The starting design is a 63-residue minibinder that lays three strands against a bacterial RloB domain-containing protein. All structures and binding outcomes here are computed, not measured.

Target sequence: MLRRRPAYKNPKRLFVISTEGEKTEPIYFEEFHPGRDGGYRIHILRTLNGKSCPREVLERLIQYEKKARLGSNTEYWAVIDRDAWSAAELDDVSREIAKHENYHLALSNPCFELWLWLHLRHNRPFNGRQDCQRSLIREWPDFVKGDYDASKLMPMVQQACERAKELDVAPDAKWPEEQATWVYRLIERLR

Starting design: MSRTKYLFSEEVELNGKLYEAYVYQNLDDPDLLEVYVIAFPDGISEEDLDKVVEIAEEKHRRR

A model of the two together, with the target as the first chain:
């Protein structure tokens, strides 16, 4: 392997993404790294050893910002499932995020697999996380949570965004209390 | 104007400063590894840059 002359630059835009799960969400976002000449960079702060609560997801962003001392072209995204967390905990995290113009919430109700589903099919009501996950597997038999090929979804990202946007009927809410996913808000900015 | 494929990122801490290395394969010369290092706000010394690049290259060899 030949050593290349390295380059130092401030990125045009940097997206720091903190995820609730260790593998499922990072697998998806890893597909969005542009080539070297692209207009943005992403940095994924993944959960270690399983799953983080919403406060831990947010704190990972805060601690990274303090340590990296990044410039004003950085956006910080908390990717969180509705799951079994209390509404009070989600309210608290949403309020803290709202205090910063460069922090954003990408919550999926019931879970991130709804966002994956919308790549393949139109929305339909799911009875909780397990119904959503089972339905996804039925439509995509090769899907394995934490070990799937996200590249298969990339041709369908635009339609997933359109479908998710249709569900976003209360854009001023703290987080989506009904079935919806705000992941599309992040994806639309990765351009 | 080389075409490149993203391979991976590597976060490196040296002397209390945090750096992010982005590693690409040159598609027109696949034996070439391109490493792009981002440092805020203070930049990076040539010595630390060499260390970050070596760490990224070592990780590539293990992949």
């Amino acid at each position: 392997m030949l050593r290349r002359r390295p380059a130092y630059k401030n990125p045009k835009r940097l997206f720091v993404i903190s995820t609730e799960g260790e593998k499922t969400e990072p697998i998806y976002f890893e597909e969005f790294h542009p080539g070297r000449d692209g207009g943005y960079r992403i940095h994924i702060l993944r959960t270690l050893n399983g799953k983080s609560c919403p406060r831990e997801v947010l704190e990972r962003l805060i601690q990274y910002e303090k340590k990296a001392r990044l410039g004003s072209n950085t956006e910080y995204w908390a990717v969180i499932d509705r799951d079994a967390w209390s509404a009070a905990e989600l309210d608290d995290v949403s309020r803290e995020i709202a205090k910063h113009e460069n922090y954003h919430l990408a919550l999926s109700n019931p879970c991130f697999e709804l966002w994956l589903w919308l790549h393949l099919r139109h929305n339909r009501p799911f009875n909780g996380r397990q119904d959503c996950q089972r339905s996804l597997i039925r439509e995509w038999p090769d899907f394995v949570k934490g070990d799937y090929d996200a590249s298969k979804l990339m041709p369908m990202v635009q339609q997933a965004c359109e479908r998710a946007k249709e569900l976003d009927v209360a854009p001023d809410a703290k987080w989506p209390e009904e079935q919806a996913t705000w992941v599309y808000r992040l994806i639309e900015r990765l351009r | 104007m080389s075409r490149t494929k993203y391979l991976f990122s590597e976060e490196v801490e040296l002397n209390g400063k945090l750096y992010e290395a982005y590693v690409y394969q040159n598609l027109d010369d696949p034996d070439l590894l391109e490493v792009y290092v981002i440092a805020f706000p203070d930049g990076i010394s040539e010595e630390d840059l060499d260390k970050v690049v070596e760490i990224a290259e070592e990780k590539h060899r293990r992949r």

On the binder's first strand, Thr4, Tyr6 and Glu11 hydrogen-bond to target Arg36, His33 and His43, respectively. The second strand reaches from target Arg36 and Arg41 to the helix bearing Tyr64 and Lys67. The third strand, following loop and helix mainly meet the target's N-terminal stretch. This design is the first reference, and any variant that improves on the reference replaces it.

## Trial 1: Tyr22Glu, Ala39Pro

With Tyr22Glu in the second strand and Ala39Pro in a loop, predicted binding is sharply reduced. Tyr22 lies against target Arg41 and hydrogen-bonds to the Ile42 backbone, while Ala39 rests on target Tyr8. The variant cannot be placed reliably, and neither substitution can be singled out.

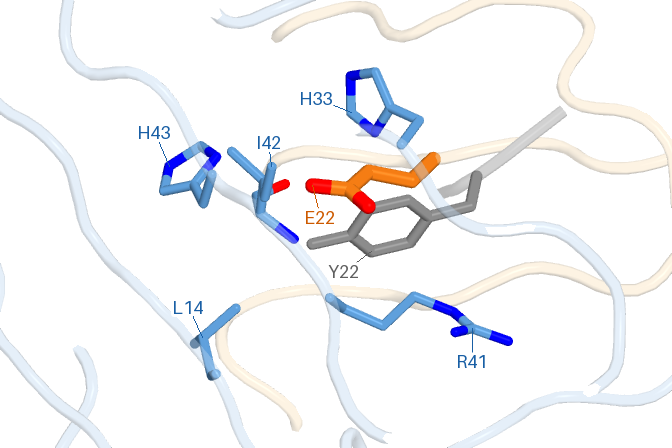
Tyr22Glu near target Arg41 and Ile42, with the old side chain gray, the new one orange and target residues blue. The close-ups each come from a single predicted structure, whose polar contacts are dashed; the text counts only contacts that most of the models share.

## Trial 2: Tyr6His

Tyr6His alone makes the modelled interaction much weaker. Tyrosine both packs against target His33 and hydrogen-bonds to it. The smaller histidine may lack the reach to do both, though its placement is uncertain.

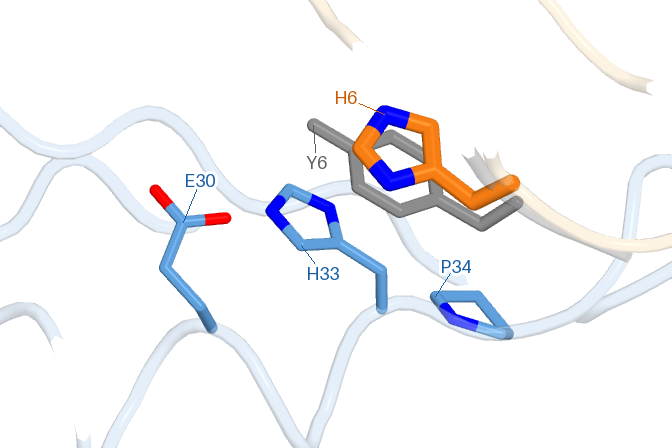
Tyr6His, overlaid on the reference pose, beside target Glu30, His33 and Pro34.

## Trial 3: Tyr6His, Ser9Tyr, Ala39Leu

Combining Tyr6His with Ser9Tyr and Ala39Leu reduces predicted binding. Ser9, also on the first strand, only grazes target His33 in the reference. No dependable pose emerges, but losing Tyr6 could account for the decline.

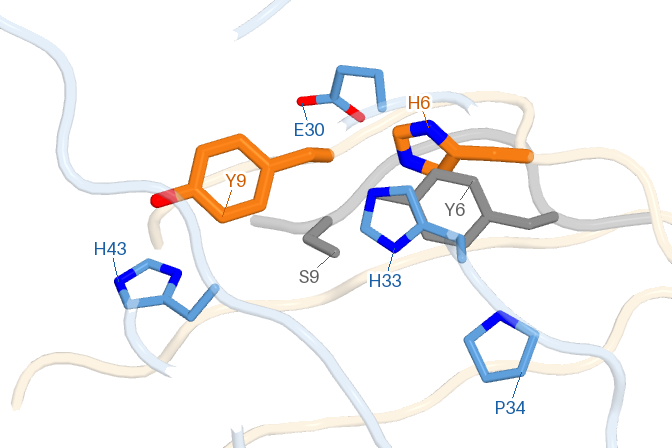
Tyr6His and Ser9Tyr with target His33 and His43.

## Trial 4: Tyr6Glu, Ile38Tyr

The variant carrying Tyr6Glu and Ile38Tyr is expected to be a far weaker binder. It removes the ring on target His33 and adds third-strand bulk where isoleucine skims target Lys9, Pro11 and Arg41. Its own contacts are unresolved.

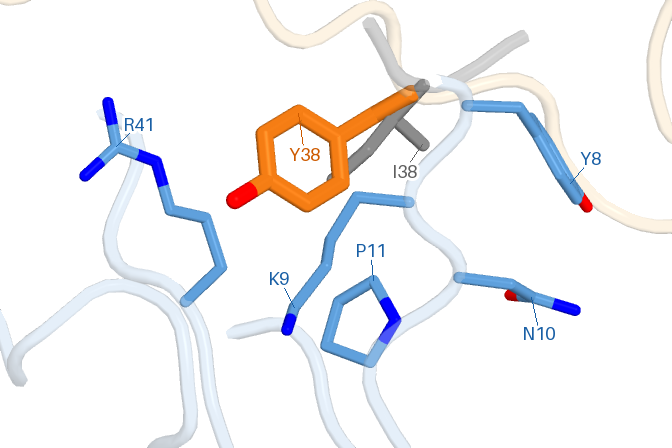
Ile38Tyr among target Lys9, Pro11 and Arg41.

## Trial 5: Phe40Pro

The loop substitution Phe40Pro improves predicted binding and is carried forward. Phenylalanine lies against target Asn10, Pro11 and Leu70, whereas proline merely brushes target Ala68 and Arg69. Binder Glu13 also stops packing against target Lys67. The contacts do not explain the gain; proline may favor a more suitable loop shape.

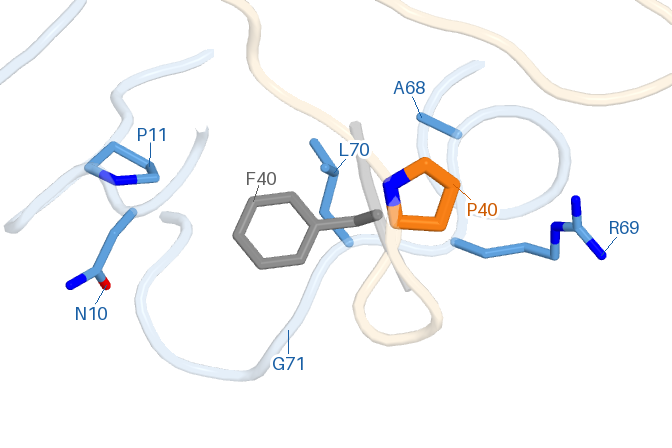
Phe40Pro with target Asn10, Pro11, Ala68, Arg69 and Leu70.

## Trial 6: Tyr6Ser, Glu11Leu, Glu34Asp

Predicted binding falls steeply with Tyr6Ser, Glu11Leu and Glu34Asp. In the reference, Glu11 makes only light contact, but Glu34 on the third strand forms salt bridges with target Arg5 and Arg36. Shortening that acid and removing the Tyr6 ring could both cost, though there is no trustworthy pose to check.

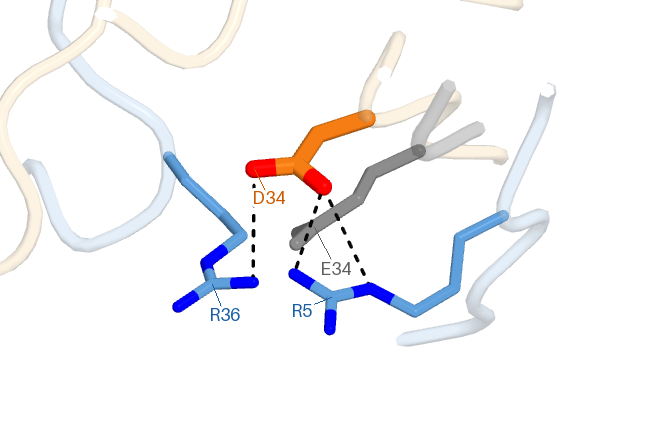
Glu34Asp beside target Arg5 and Arg36.

## Trial 7: Glu20Val, Glu46Asp

With Glu20Val and Glu46Asp, the modelled interaction gets stronger, and both enter the reference. On the second strand, Val20 gives up glutamate's hydrogen bond to target His43 but keeps the packing. Binder Glu11 now settles against that histidine, and Ile38 against target Leu14. Position 46, in the helix, has no lasting target contact either way, so strand-favoring valine seems the likelier contributor, although it is not tested alone.

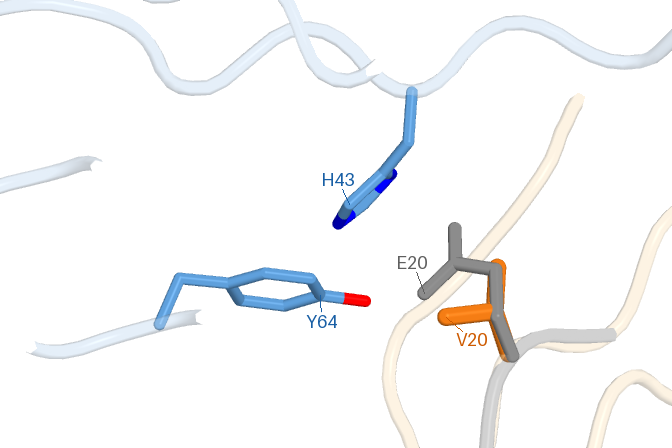
Glu20Val near target His43 and Tyr64.

## Trial 8: Tyr22Gln, Tyr36Asp, Leu49Phe

Together, Tyr22Gln, Tyr36Asp and Leu49Phe are expected to give a stronger binder, which becomes the reference. Gln22 loses tyrosine's packing against target Arg41 but preserves the hydrogen bond to the Ile42 backbone. On the third strand, Asp36 replaces a ring resting on target Arg41 with salt bridges to target Arg36 and Arg41, a plausible match for this basic patch. Phe49, in the helix, stays off the interface. The pose shifts, and binder residues 31 to 33 release target Arg3 and Arg5.

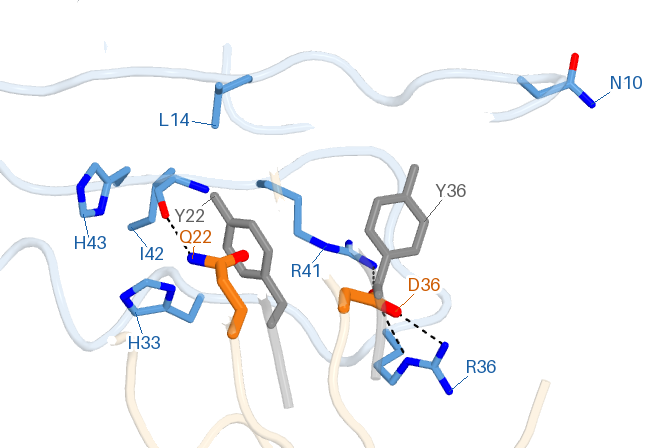
Tyr36Asp and Tyr22Gln with target Arg36, Arg41 and Ile42.

## Trial 9: Glu11Leu, Ile38Ser

Glu11Leu with Ile38Ser greatly weakens the modelled interaction. Leucine cannot keep glutamate's hydrogen bond to target His43, and serine loses isoleucine's hydrophobic contact with target Leu14 and Leu70. The binder moves, and its Pro41 leaves target Leu70 too. Either polarity mismatch could be responsible.

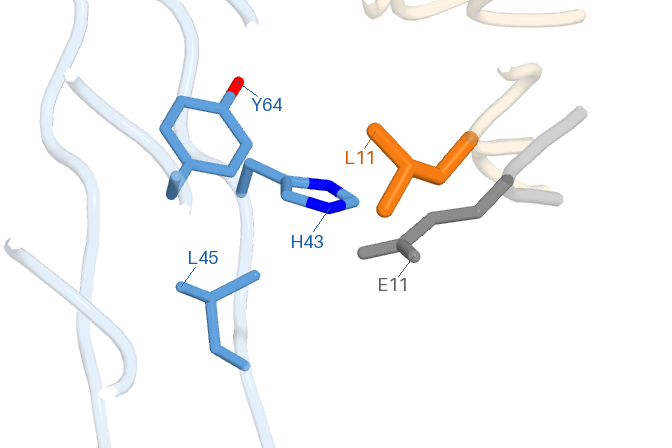
Glu11Leu near target His43, Leu45 and Tyr64.

## Trial 10: Asp36Tyr

Asp36Tyr restores the starting residue, and predicted binding is greatly reduced. Tyrosine still touches target Arg36 and Arg41 but cannot pair with their charges. Binder Thr4 also loses its hold on target Arg36, and new contacts from Tyr6 and Tyr24 do not compensate. This reversal isolates the value of Asp36 and suggests that charge matters more here than bulk.

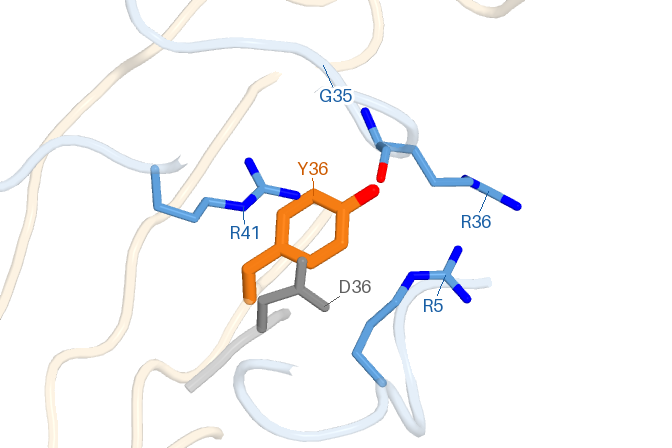
Asp36Tyr beside target Arg36 and Arg41.

## Trial 11: Glu11Asp, Leu18Met, Val20Ala

Glu11Asp, Leu18Met and Val20Ala leave predicted binding essentially unchanged, so the reference stands. Asp11 keeps the hydrogen bond to target His43 and adds one to Tyr64, while Ala20 still meets that histidine. On the second strand, Met18 covers target Tyr64, Lys67 and Ala68 as leucine does. Similar chemistry apparently does the same job, and new backbone hydrogen bonds to target Lys67 and Ala7 bring no net gain.

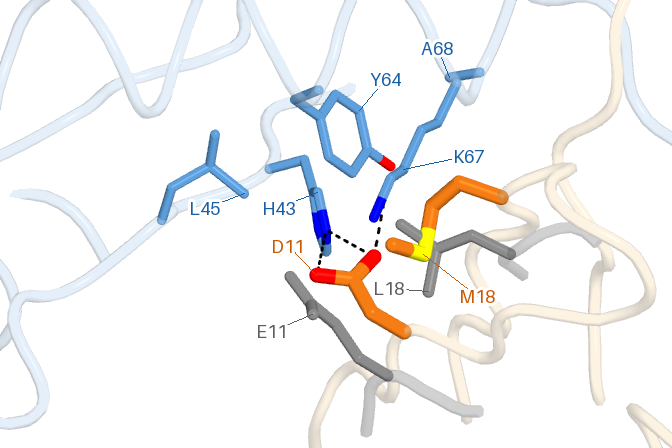
Leu18Met and Glu11Asp with target His43, Tyr64, Lys67 and Ala68.

## Trial 12: Ser9His, Leu18Asp, Tyr24Glu

After Ser9His, Leu18Asp and Tyr24Glu, the modelled interaction is far weaker. In the reference, Ser9 is marginal and Leu18 covers the target helix. Tyr24, on the second strand, lies over target Gly35 and Arg36 and hydrogen-bonds to Arg41. Acids probably replace those packing surfaces poorly, but the variant has no reliable placement.

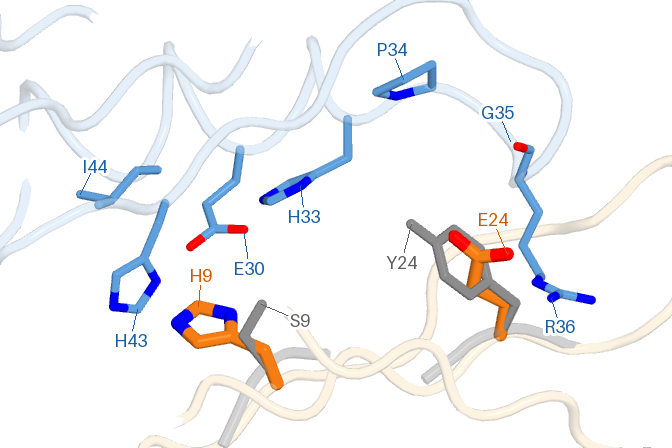
Tyr24Glu and Ser9His, overlaid on the reference pose, near target His33, Gly35, Arg36 and His43.

## Trial 13: Tyr6Glu, Pro41Ile

Pairing Tyr6Glu with Pro41Ile is expected to make a weaker binder. Glu6 still touches target His33 but loses the hydrogen bond and sits near target Glu30, where repulsion is likely. In the loop, Ile41 trades proline's packing against target Leu70 and Gly71 for a backbone hydrogen bond with Arg69.

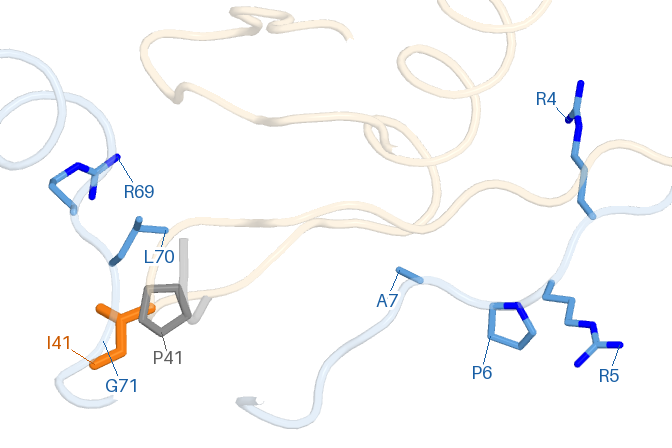
Pro41Ile near target Arg69, Leu70 and Gly71.

## Trial 14: Thr4Ser, Gln22Glu, Pro41Asn

Thr4Ser, Gln22Glu and Pro41Asn bring a large drop in predicted binding. Ser4 scarcely reaches target Arg36. Glu22 exchanges the hydrogen bond to target Ile42 for a salt bridge with target Arg41, which loses its bond to binder Tyr24. Asn41 replaces proline's packing with hydrogen bonds to the target backbone at Arg69 and Gly71. The new polar contacts apparently fail to repay the losses.

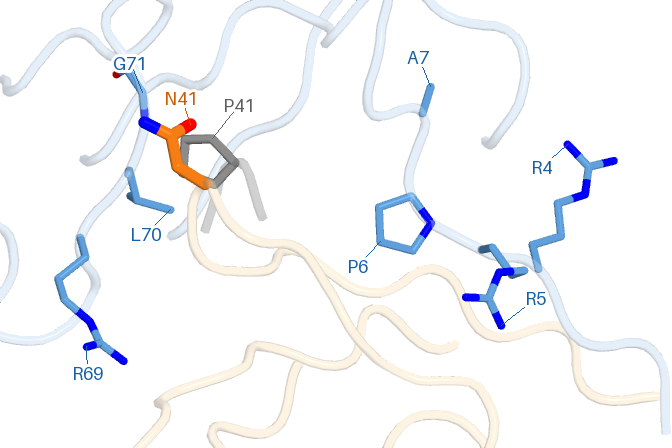
Pro41Asn beside target Arg69, Leu70 and Gly71.

## Trial 15: Tyr6Glu, Tyr24Thr, Asp36Ala

With Tyr6Glu, Tyr24Thr and Asp36Ala, the modelled interaction gets much weaker. Glu6 keeps the hydrogen bond to target His33 but again approaches Glu30, while Thr24 and Ala36 only graze target Arg41. The pose shifts, gaining contact with target Arg3 and Arg5 as binder Thr4 and Glu34 lose bonds to target Arg36. Abandoning the central arginine patch probably explains much of the loss.

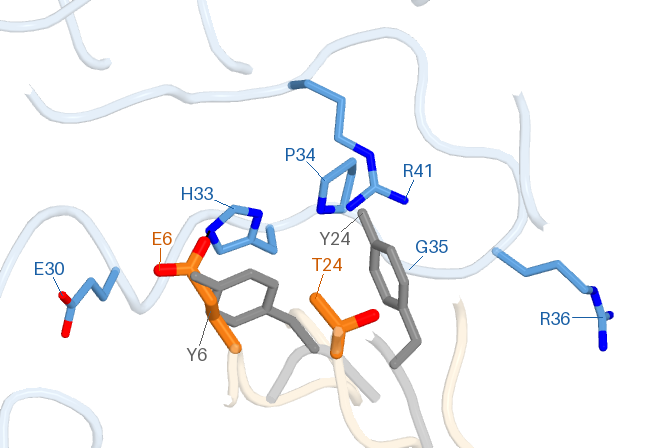
Tyr6Glu and Tyr24Thr with target Glu30, His33, Arg36 and Arg41.

## Trial 16: Asp42Tyr

Asp42Tyr leaves predicted binding about the same and is not kept. This loop position goes from no persistent contact to a glancing one with target Arg69, while binder Leu18 slips off target Ala68. The site appears peripheral.

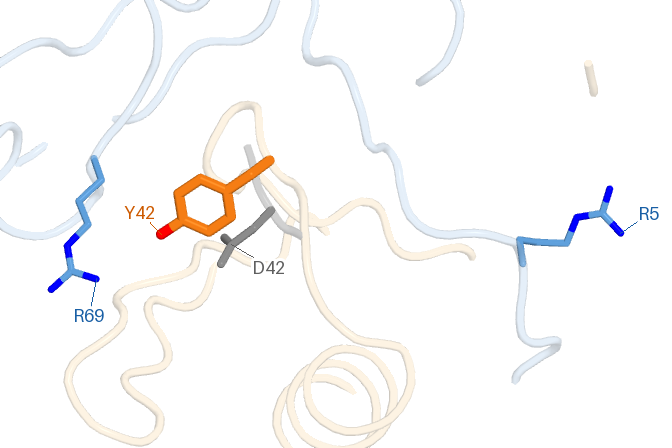
Asp42Tyr with target Arg5 and Arg69.

## The final design and what the target wants

The best design comes from trial 8 and is predicted to bind far better than the start. It carries Glu20Val, Tyr22Gln, Tyr36Asp, Phe40Pro, Glu46Asp and Leu49Phe.

Final design: MSRTKYLFSEEVELNGKLYVAQVYQNLDDPDLLEVDVIAPPDGISDEDFDKVVEIAEEKHRRR

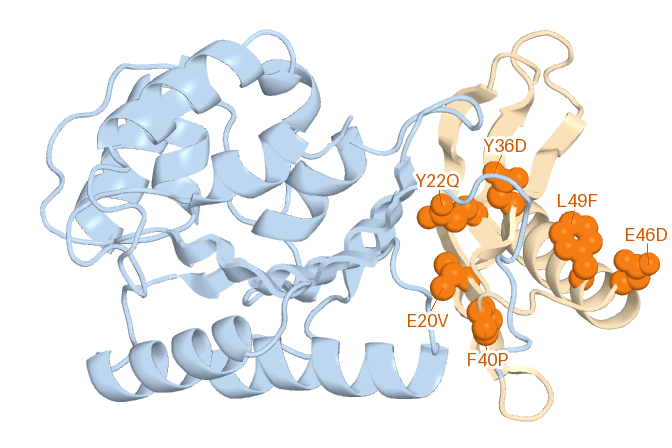
The whole final complex, with the target pale blue, the binder pale orange and side chains that differ from the start as orange spheres.

The predictions favor a binder that surrounds target Arg36 and Arg41, with acids at positions 34 and 36, tyrosine at 24 and threonine at 4. They also favor Tyr6 against target His33 and proline at loop position 40. Single substitutions support Tyr6, Asp36 and Pro40; the other preferences are inferred from combined changes.

Target His43 appears to suit a hydrogen-bonding acid at binder position 11 and a small nonpolar residue at 20, with Gln22 donating a hydrogen bond to the neighboring target backbone. Hydrophobic contact comes from leucine or methionine at 18 on the target helix, and from Ile38 and Pro41 around target Leu70. The predictions argue against acids at 6, 18 or 24, a small polar residue at 38, and removing the negative charge at 36.